A patch of protein surface that mixes exposed hydrophobic side chains with charged ones poses a double problem: a binder has to cover the nonpolar groups while leaving each nearby charge either a partner or access to water. The site considered here, formed by helices and loops of a Mutator family transposase from Streptomyces, is such a patch, and the binder is an antibody Fv. All structures and binding outcomes described here are computed, and none comes from an experiment.

The target sequence, which may represent a single domain, is: MADKVREDDAIRGVVERLTSAFSATHSPADVEAAVAKTHASFMDRPVREFVPVLVERKARALLSESSG

The starting Fv is: VH: QVQLVQSGAEVKKPGSSVKVSCKASGGISDNSFFGWVRQAPGQGLEWVGSVFPTYGVTNYARKFQGRVTITADKSSNIAYMELTSLRFEDTAVYYCARSELRIDDETDYVYALGFRVWGQGTTVTVSS VL: QSALTQPPSASGSPGQSVTISCTGTYNDIGNRGGASWYQQHAGKVPKLMIFEVNKRPSGVPDRFSGSKSGNTASLTVSGLQAEDEADYYCSSYDLKRGTWVFGGGTKLTVL

Here is the predicted structure of the unmutated complex.
């Protein structure tokens, strides 16, 4: 339970950073959707420690492709 | 070059707490994480826990769960380890150490690269 | 007790090779990240010698090499020198538990 709350907080931080980084090309809603989609793809991973860095990396790639 | 500088030696009574700091001179990158490893006199290395500062994610060895809190402040480049309810067996040198991740984007496999940079150690002595 | 099993001691003469073993499980040593190895001289901080099974950080001489077979990693020190006398620890990241684990250490004596 506490680990899920910490992971959710980390993912919110990912959304905040990517919203700022892609503000010129994507809405906050677009960023949230990309992060949520990416986060869902890691739900079956047993070790959760690195999920936020993987999510940020993948979501950034998705947003970069759609902006350019 | 990255250096890790730890706070000075501590003498503590059983039942008290200690908070050790670790400052990273080169800053904290998004892929960096910090581990705390202790070594009791004449004993081996024992992992205590880690923090991934950018994401606020922590992980602790089972034996320390409930007694240890590891934090990091990315803006100041300082990591902390607080150990509570100290026992005589907690007498040890406590090292902070930095590792990094390598990620294979095709497989999403995460490699933790081992602890490449070590602080000088902080001696914590628990005595009555 | 250690999650990874190392012999408590090893020895060799100058110029010889010595191999130190480290046995774990498929979740740690047996995964793709494998083992790391640390050297610690008496009274000094540990130094990373090998990571990802067989990779050397910059500045580590190539007479230090690593390998693994199944769930057993090995550190080989060739051309043994007096300065190699130290404690050696293996370590791995357990992908099931999300924790680091260390071996109990091996005291290498150069005769």
């Amino acid at each position: 339970m506490a680990d899920k709350v910490r992971e959710d907080d980390a993912i919110r931080g990912v959304v905040e950073r990517l919203t700022s980084a892609f503000s010129a090309t994507h809405s906050p809603a677009d960023v949230e959707a990309a992060v949520a989609k990416t986060h869902a793809s890691f739900m079956d991973r047993p070790v959760r420690e690195f999920v936020p860095v993987l999510v940020e990396r993948k979501a950034r790639a998705l947003l970069s492709e759609s902006s350019g | 070059q990255v250096q890790l500088v730890q706070s000075g030696a501590e003498v503590k009574k059983p039942g008290s707490s200690v908070k050790v700091s670790c400052k990273a001179s080169g800053g904290i990158s998004d892929n960096s994480f910090f581990g705390w490893v202790r070594q009791a006199p004449g004993q081996g290395l024992e992992w205590v826990g880690s923090v991934f500062p950018t994401y606020g994610v922590t992980n602790y060895a089972r034996k320390f769960q409930g007694r240890v809190t590891i934090t990091a402040d990315k803006s100041s480049n300082i990591a902390y380890m607080e150990l509570t309810s100290l026992r005589f067996e907690d007498t040890a040198v406590y090292y902070c150490a930095r590792s990094e991740l390598r990620i294979d984007d095709e497989t999403d496999y995460v490699y933790a690269l081992g602890f490449r940079v070590w602080g000088q150690g902080t001696t914590v002595t628990v005595s009555s | 007790q250690s999650a990874l099993t190392q012999p408590p001691s090893a020895s060799g003469s100058p110029g010889q090779s010595v191999t130190i073993s480290c046995t774990g499980t498929y979740n740690d040593i047996g995964n793709r990240g494998g083992a790391s190895w640390y050297q610690q001289h008496a009274g000094k901080v540990p130094k990373l010698m090998i990571f990802e099974v067989n990779k050397r950080p910059s500045g580590v001489p190539d007479r230090f090499s690593g390998s693994k077979s199944g769930n057993t990693a090995s550190l080989t020190v060739s051309g043994l020198q007096a300065e190699d006398e130290a404690d050696y620890y293996c370590s791995s990241y357990d992908l099931k538990r999300g924790t680091w684990v260390f071996g109990g250490g091996t005291k290498l004596t150069v005769l």

Residues are numbered sequentially along each chain, not by an antibody convention. Binder residues carry the prefix VH or VL, and target residues carry none. Each candidate is built on and compared with the template, the best design up to that point.

In the starting model, CDR-H2 lies against V14, F50, P52 and V53 and forms hydrogen bonds with R6, E49 and E56. CDR-H3 covers F42, F50, V53 and L54 and offers aspartates to R57 and K58. CDR-L3 meets E49 and F50.

The first candidate is VH Y55E + VL R97K. The tyrosine, in CDR-H2, rests on V14, P52 and V53 and hydrogen-bonds to E56, while the arginine, in CDR-L3, only grazes V47. Predicted affinity is far lower, and no reliable bound arrangement emerges. A carboxylate would plausibly suit neither the nonpolar surface nor the acidic E56, although the two replacements are not separated here.

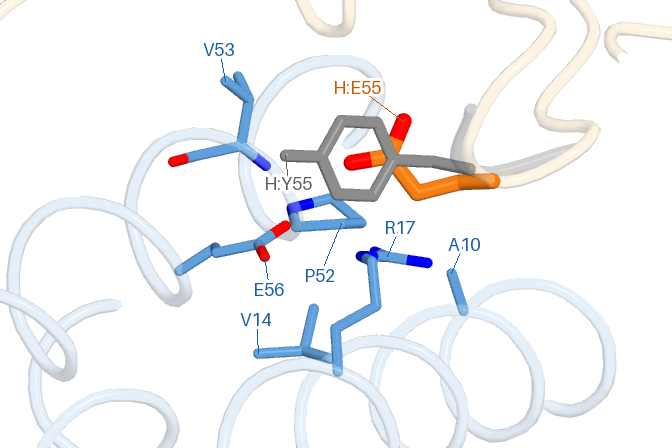
VH Y55E is overlaid on the template's pose near V14, P52, V53 and E56, with the old side chain in gray, the new one in orange and target residues in blue. Dashes in these pictures mark polar contacts in a single prediction; some don't hold up in repeat predictions, and the text doesn't count them.

VH Y55L + VH I103L changes the same tyrosine along with a CDR-H3 isoleucine that lies against V53, L54 and R57. This candidate underperforms badly in silico and cannot be placed on the target with confidence. Both positions stay hydrophobic, so nonpolar character alone appears insufficient. Leucine lacks the flat ring and hydroxyl of tyrosine and branches differently from isoleucine, and either difference could matter.

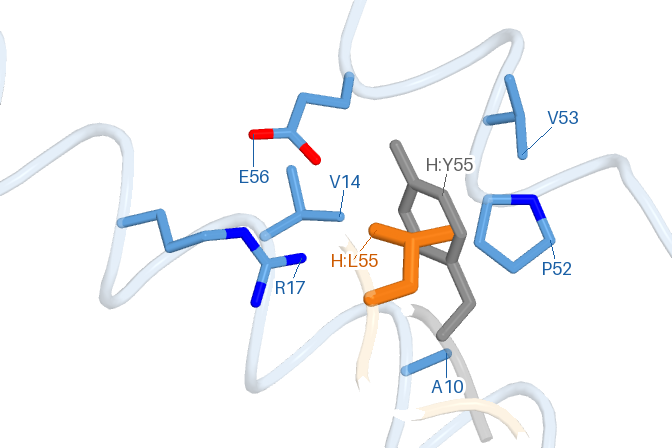
VH Y55L is shown with V14, P52, V53 and E56.

VL G98F puts an aromatic ring on a CDR-L3 glycine that sits just within reach of V47 and E49. The replacement is predicted to be severely damaging. With no dependable complex to inspect, the cause is a matter of inference: there may be no room for a side chain, or the loop may need a backbone conformation that glycine adopts most easily.

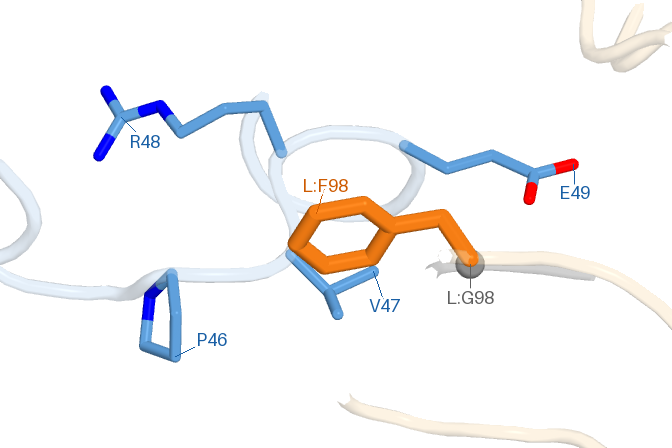
VL G98F is laid onto the template's pose beside P46, V47, R48 and E49.

VH D105G + VH D108E alters the acidic part of CDR-H3. VH D105 forms a salt bridge with R57 and a backbone hydrogen bond with K58. VH D108 pairs with K58, leans on F42 and has a backbone hydrogen bond with R45. The candidate is inferior by the score, and its binding geometry is uncertain. Glycine removes a charge and loosens the loop, while glutamate holds its charge one methylene farther out, so either could disturb the pairing with this basic stretch of helix.

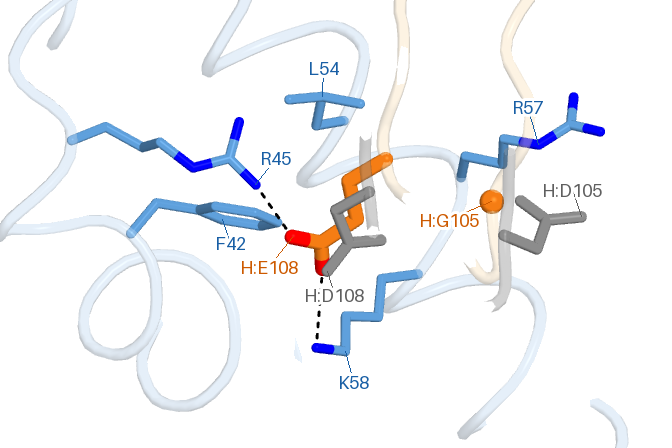
VH D105G and VH D108E appear with F42, R45, L54, R57 and K58.

In VH G56Y + VL K96L, both original residues make only glancing contact, the CDR-H2 glycine with R6 and the CDR-L3 lysine with V47. The pair is predicted to be highly damaging, and no trustworthy complex is obtained. Such faint contacts do not explain the loss. A bulky ring in place of glycine might distort CDR-H2, but the light-chain replacement could also be responsible.

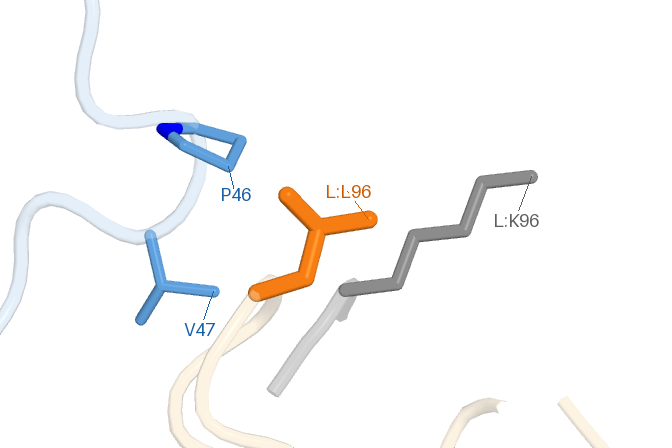
VL K96L is superimposed on the template's pose next to P46 and V47.

VH Y55F removes just the hydroxyl from the tyrosine that covers V14, P52 and V53 and bonds to E56. Predicted affinity is lower. The phenyl ring keeps the nonpolar contacts and lies against E56, but cannot hydrogen-bond to it. Elsewhere VL L95 settles on V47, while the hydrogen bonds from VH T58 to R6 and from VH D105 to K58 disappear. The ring seems sufficient to hold the binding mode, with the hydroxyl adding a useful polar anchor.

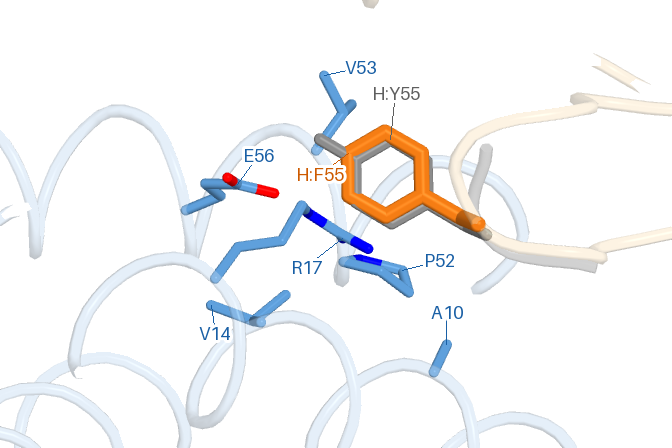
VH Y55F is drawn among V14, P52, V53 and E56.

VL D94L + VL G98D moves a negative charge along CDR-L3, from a position with no persistent target contact to the glycine bordering V47 and E49. By the score the result is far inferior, and its placement is unresolved. Repulsion from E49 is possible, as is a structural role for VL D94. A simple need for glycine at VL position 98 would account for both this result and that of VL G98F.

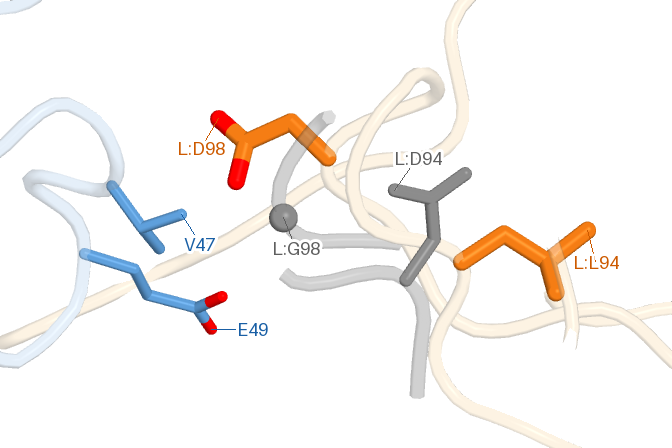
VL D94L and VL G98D are shown with V47 and E49.

VH Y55K offers E56 a positive charge in place of the tyrosine's hydrogen bond, and sets a flexible chain where the ring meets V14, P52 and V53. It underperforms by a wide margin in silico, yielding no convincing pose. The chance of a salt bridge apparently cannot make up for the loss of a broad, rigid surface over these nonpolar residues.

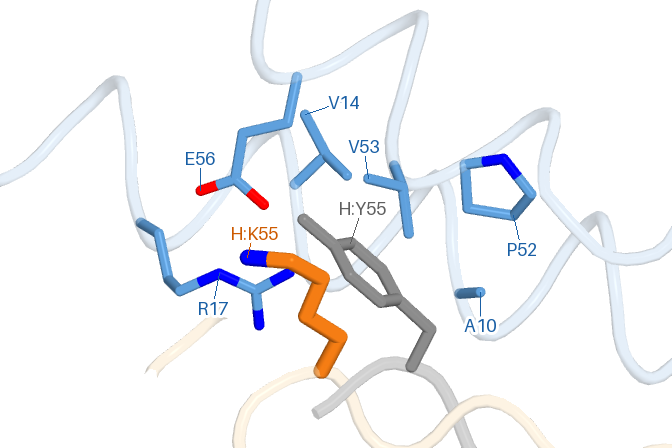
VH Y55K is seen with V14, R17, P52, V53 and E56.

VH T58A + VL R97V removes a CDR-H2 hydroxyl at a position that hydrogen-bonds to R6, together with the arginine that brushes V47. The combination is predicted to be advantageous and becomes the template. VH A58 retains only slight contact with R6, and VL V97 has no lasting contact. VH N59 now presses against E49, while VH S50 loses its hydrogen bond to that residue. These shifts do not clearly explain the gain, and neither replacement can be credited separately.

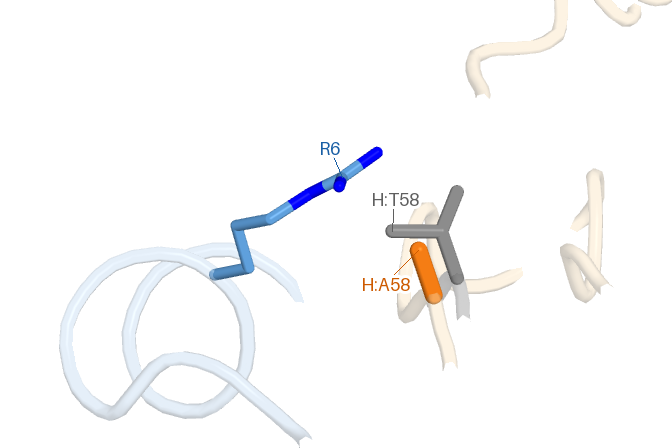
VH T58A is shown beside R6.

VH Y55G + VH V110F strips away the ring facing V14, P52, V53 and E56, and enlarges a CDR-H3 valine that nestles against F50 and L54. Predicted affinity is much lower than that of the new template, with no well-defined complex. Loss of the tyrosine could be enough to explain this, so whether phenylalanine fits at VH position 110 remains open.

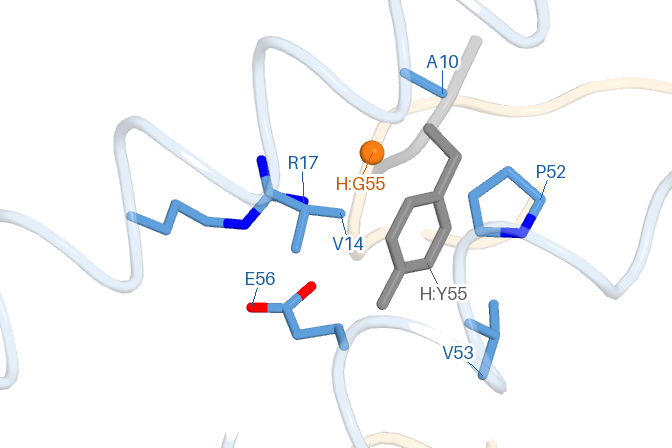
VH Y55G appears with V14, P52, V53 and E56.

VH Y55S + VL Y93N exchanges two tyrosines for small polar residues. The first spans V14, P52 and V53 and bonds to E56, and the second, in CDR-L3, rests on V47 and F50 and bonds to E49. The exchange is predicted to be very damaging, and the Fv finds no reliable position. Serine and asparagine can form hydrogen bonds, but probably lack the reach and surface that let tyrosine cover a nonpolar patch and engage a carboxylate at once. Their shares in the loss are unknown.

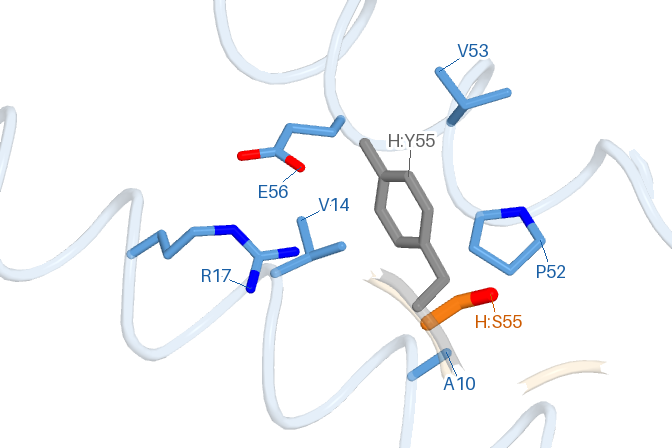
VH Y55S is overlaid on the template's pose near V14, P52, V53 and E56.

VL D28N neutralizes a CDR-L1 aspartate that has no regular contact with the target. It is predicted to be tolerated, with essentially no change, and the template is kept. The asparagine likewise stays off the target, and VH D108 loses some packing against K58. A similarly shaped side chain away from the interface seems to matter little here.

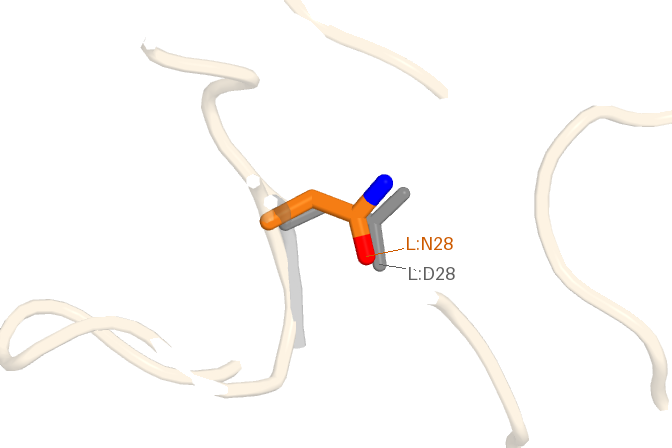
VL D28N is shown with no target residue near enough to be drawn.

VH A112P introduces proline into CDR-H3 at an alanine that makes no sustained target contact. The candidate strongly outperforms the template in silico and takes its place. The proline ring lies against F50, and VH F52 gains contact with E49, although VH I103 gives up its packing with L54. Proline often stacks favorably on aromatic rings and also restricts its own backbone, so the benefit may combine fuller burial of F50 with a loop better organized for binding.

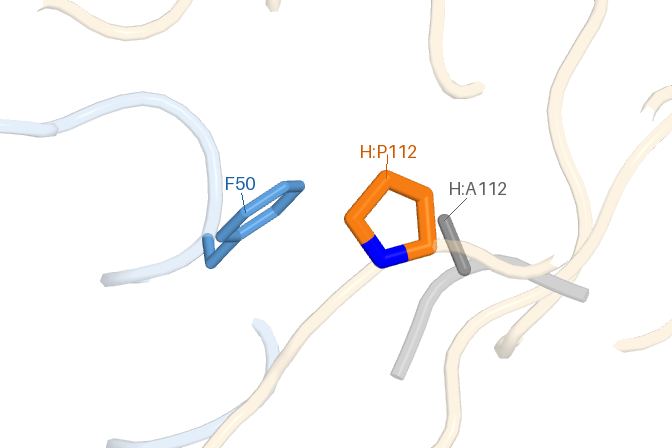
VH A112P is drawn with F50.

VL L95Y enlarges a CDR-L3 leucine that lightly touches V47 and F50. Against the proline-containing template, it is far inferior by the score. The tyrosine merely skims V47, and VH F52 loses its packing with both E49 and F50. The larger side chain may shift the way the two chains sit around F50 while offering little in return.

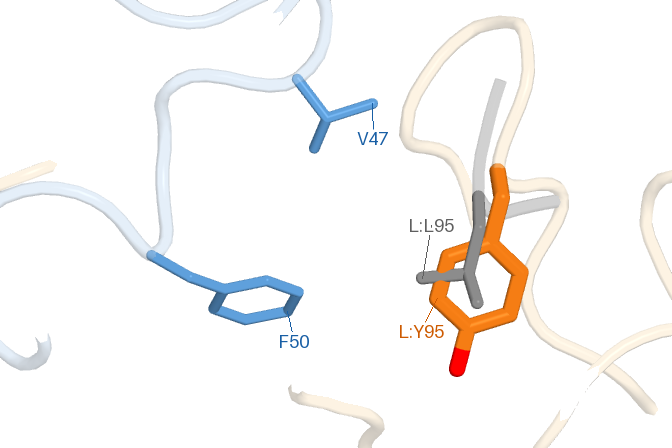
VL L95Y is shown with V47 and F50.

VH Y109E + VL L95Y changes a CDR-H3 tyrosine without stable target contact, along with the leucine at the edge of V47 and F50. Predicted affinity is lower than the template's. VH E109 does not engage the target, and VL Y95 only grazes V47. VH F52 and VH N59 both lose packing with E49, the former gaining V53, while VH D30 no longer sits near the like charge of E56. Relief of that repulsion might soften the loss, but the fit around E49 appears poorer.

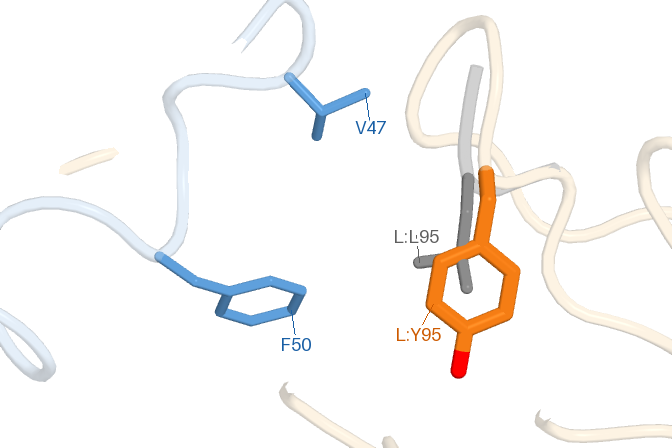
VL L95Y, from the candidate that includes VH Y109E, appears with V47 and F50.

VH T107I + VL L95Y couples the same leucine replacement to a change at a CDR-H3 threonine in marginal contact with R45. This pair underperforms heavily in silico. The isoleucine remains marginal to R45, and the tyrosine brushes P46 and V47. Packing is lost between VH F52 and E49 and between VH Y55 and E56. VH D30 is again clear of E56, which suggests that separating those charges is not enough to offset the disturbance.

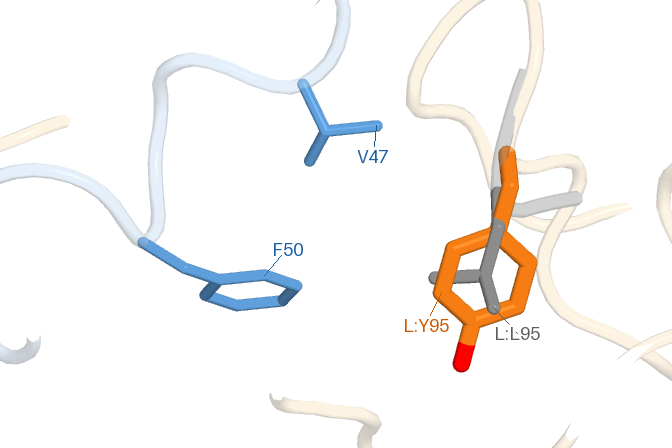
VL L95Y, from the candidate that includes VH T107I, is seen beside V47 and F50.

VH F33T + VL L95Y shrinks a CDR-H1 phenylalanine that has no consistent target contact, and again replaces the leucine near V47 and F50. The combination is predicted to be damaging. The threonine just reaches F50, and the tyrosine just reaches V47. VH F52 trades E49 for V53, VH Y55 loses packing with E56, and VH D30 is no longer close to E56. Every candidate containing VL Y95 loses the packing of VH F52 on E49, pointing to an effect transmitted across the interface.

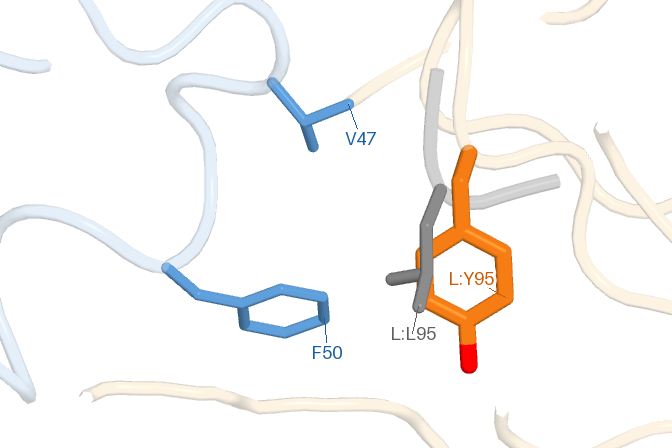
VL L95Y, from the candidate that includes VH F33T, is drawn near V47 and F50.

VH S32A + VH Y109E alters positions in CDR-H1 and CDR-H3, neither of which steadily touches the target. It is inferior by the score. The alanine remains uninvolved, and the glutamate makes only faint contact with R45. VH F33 gains packing with F50, VH F52 shifts from E49 to V53, VH D30 leaves the vicinity of E56, and the framework residue VH Y60 loses a hydrogen bond to R6. One or both replaced residues may support the contacting loops indirectly.

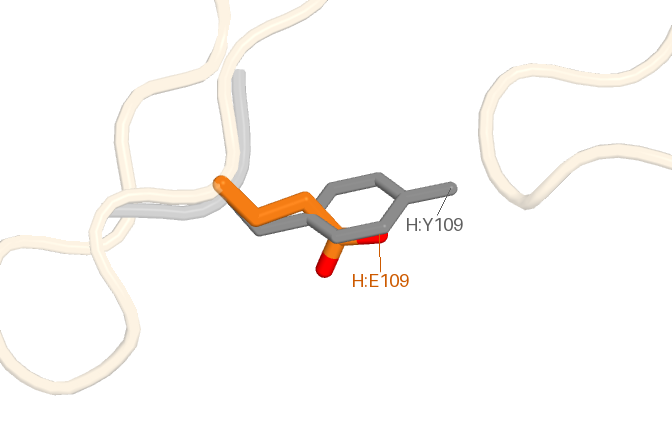
VH Y109E is shown without any target residue in drawing range.

The best design overall carries VH T58A + VH A112P + VL R97V. Its predicted affinity is much higher than that of the starting Fv, and its interface is modelled with confidence.

Its sequence is: VH: QVQLVQSGAEVKKPGSSVKVSCKASGGISDNSFFGWVRQAPGQGLEWVGSVFPTYGVANYARKFQGRVTITADKSSNIAYMELTSLRFEDTAVYYCARSELRIDDETDYVYPLGFRVWGQGTTVTVSS VL: QSALTQPPSASGSPGQSVTISCTGTYNDIGNRGGASWYQQHAGKVPKLMIFEVNKRPSGVPDRFSGSKSGNTASLTVSGLQAEDEADYYCSSYDLKVGTWVFGGGTKLTVL

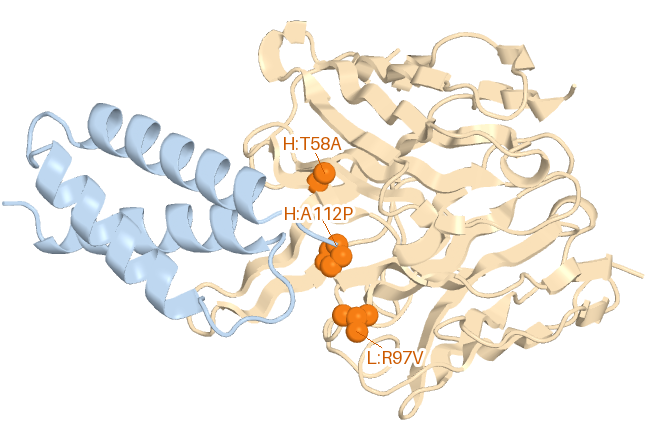
The whole final complex has the target in pale blue, the binder in pale orange and the side chains that differ from the start as orange spheres.

For this target, the predictions favor a closely fitted nonpolar enclosure around F50, built from VH F52, VH L101, VH V110, VL Y93 and VH P112, the proline being the clearest single gain. They favor tyrosine at VH position 55, where the ring covers V14, P52 and V53 and the hydroxyl meets E56; even phenylalanine falls short. VL Y93 appears to play a similar dual role, sharing E49 with VH N59. Along the helix that bears R57 and K58, the preferred design keeps the branched VH I103 against V53 and R57, and aspartates at VH positions 105 and 108 opposite the positive charges. The evidence for these residues and for VL Y93 comes only from paired replacements. R6 is met by VH Y60 and by backbone hydrogen bonds with VH G56 and VH I70, with no need for threonine at VH position 58.

The predictions disfavor removing the ring at VH position 55, replacing the glycine at VL position 98 and possibly the one at VH position 56, and putting tyrosine in place of VL L95. A residue that scarcely touches this target does not necessarily mark free space, and the favored design adds contact with F50 while preserving the packing around E49.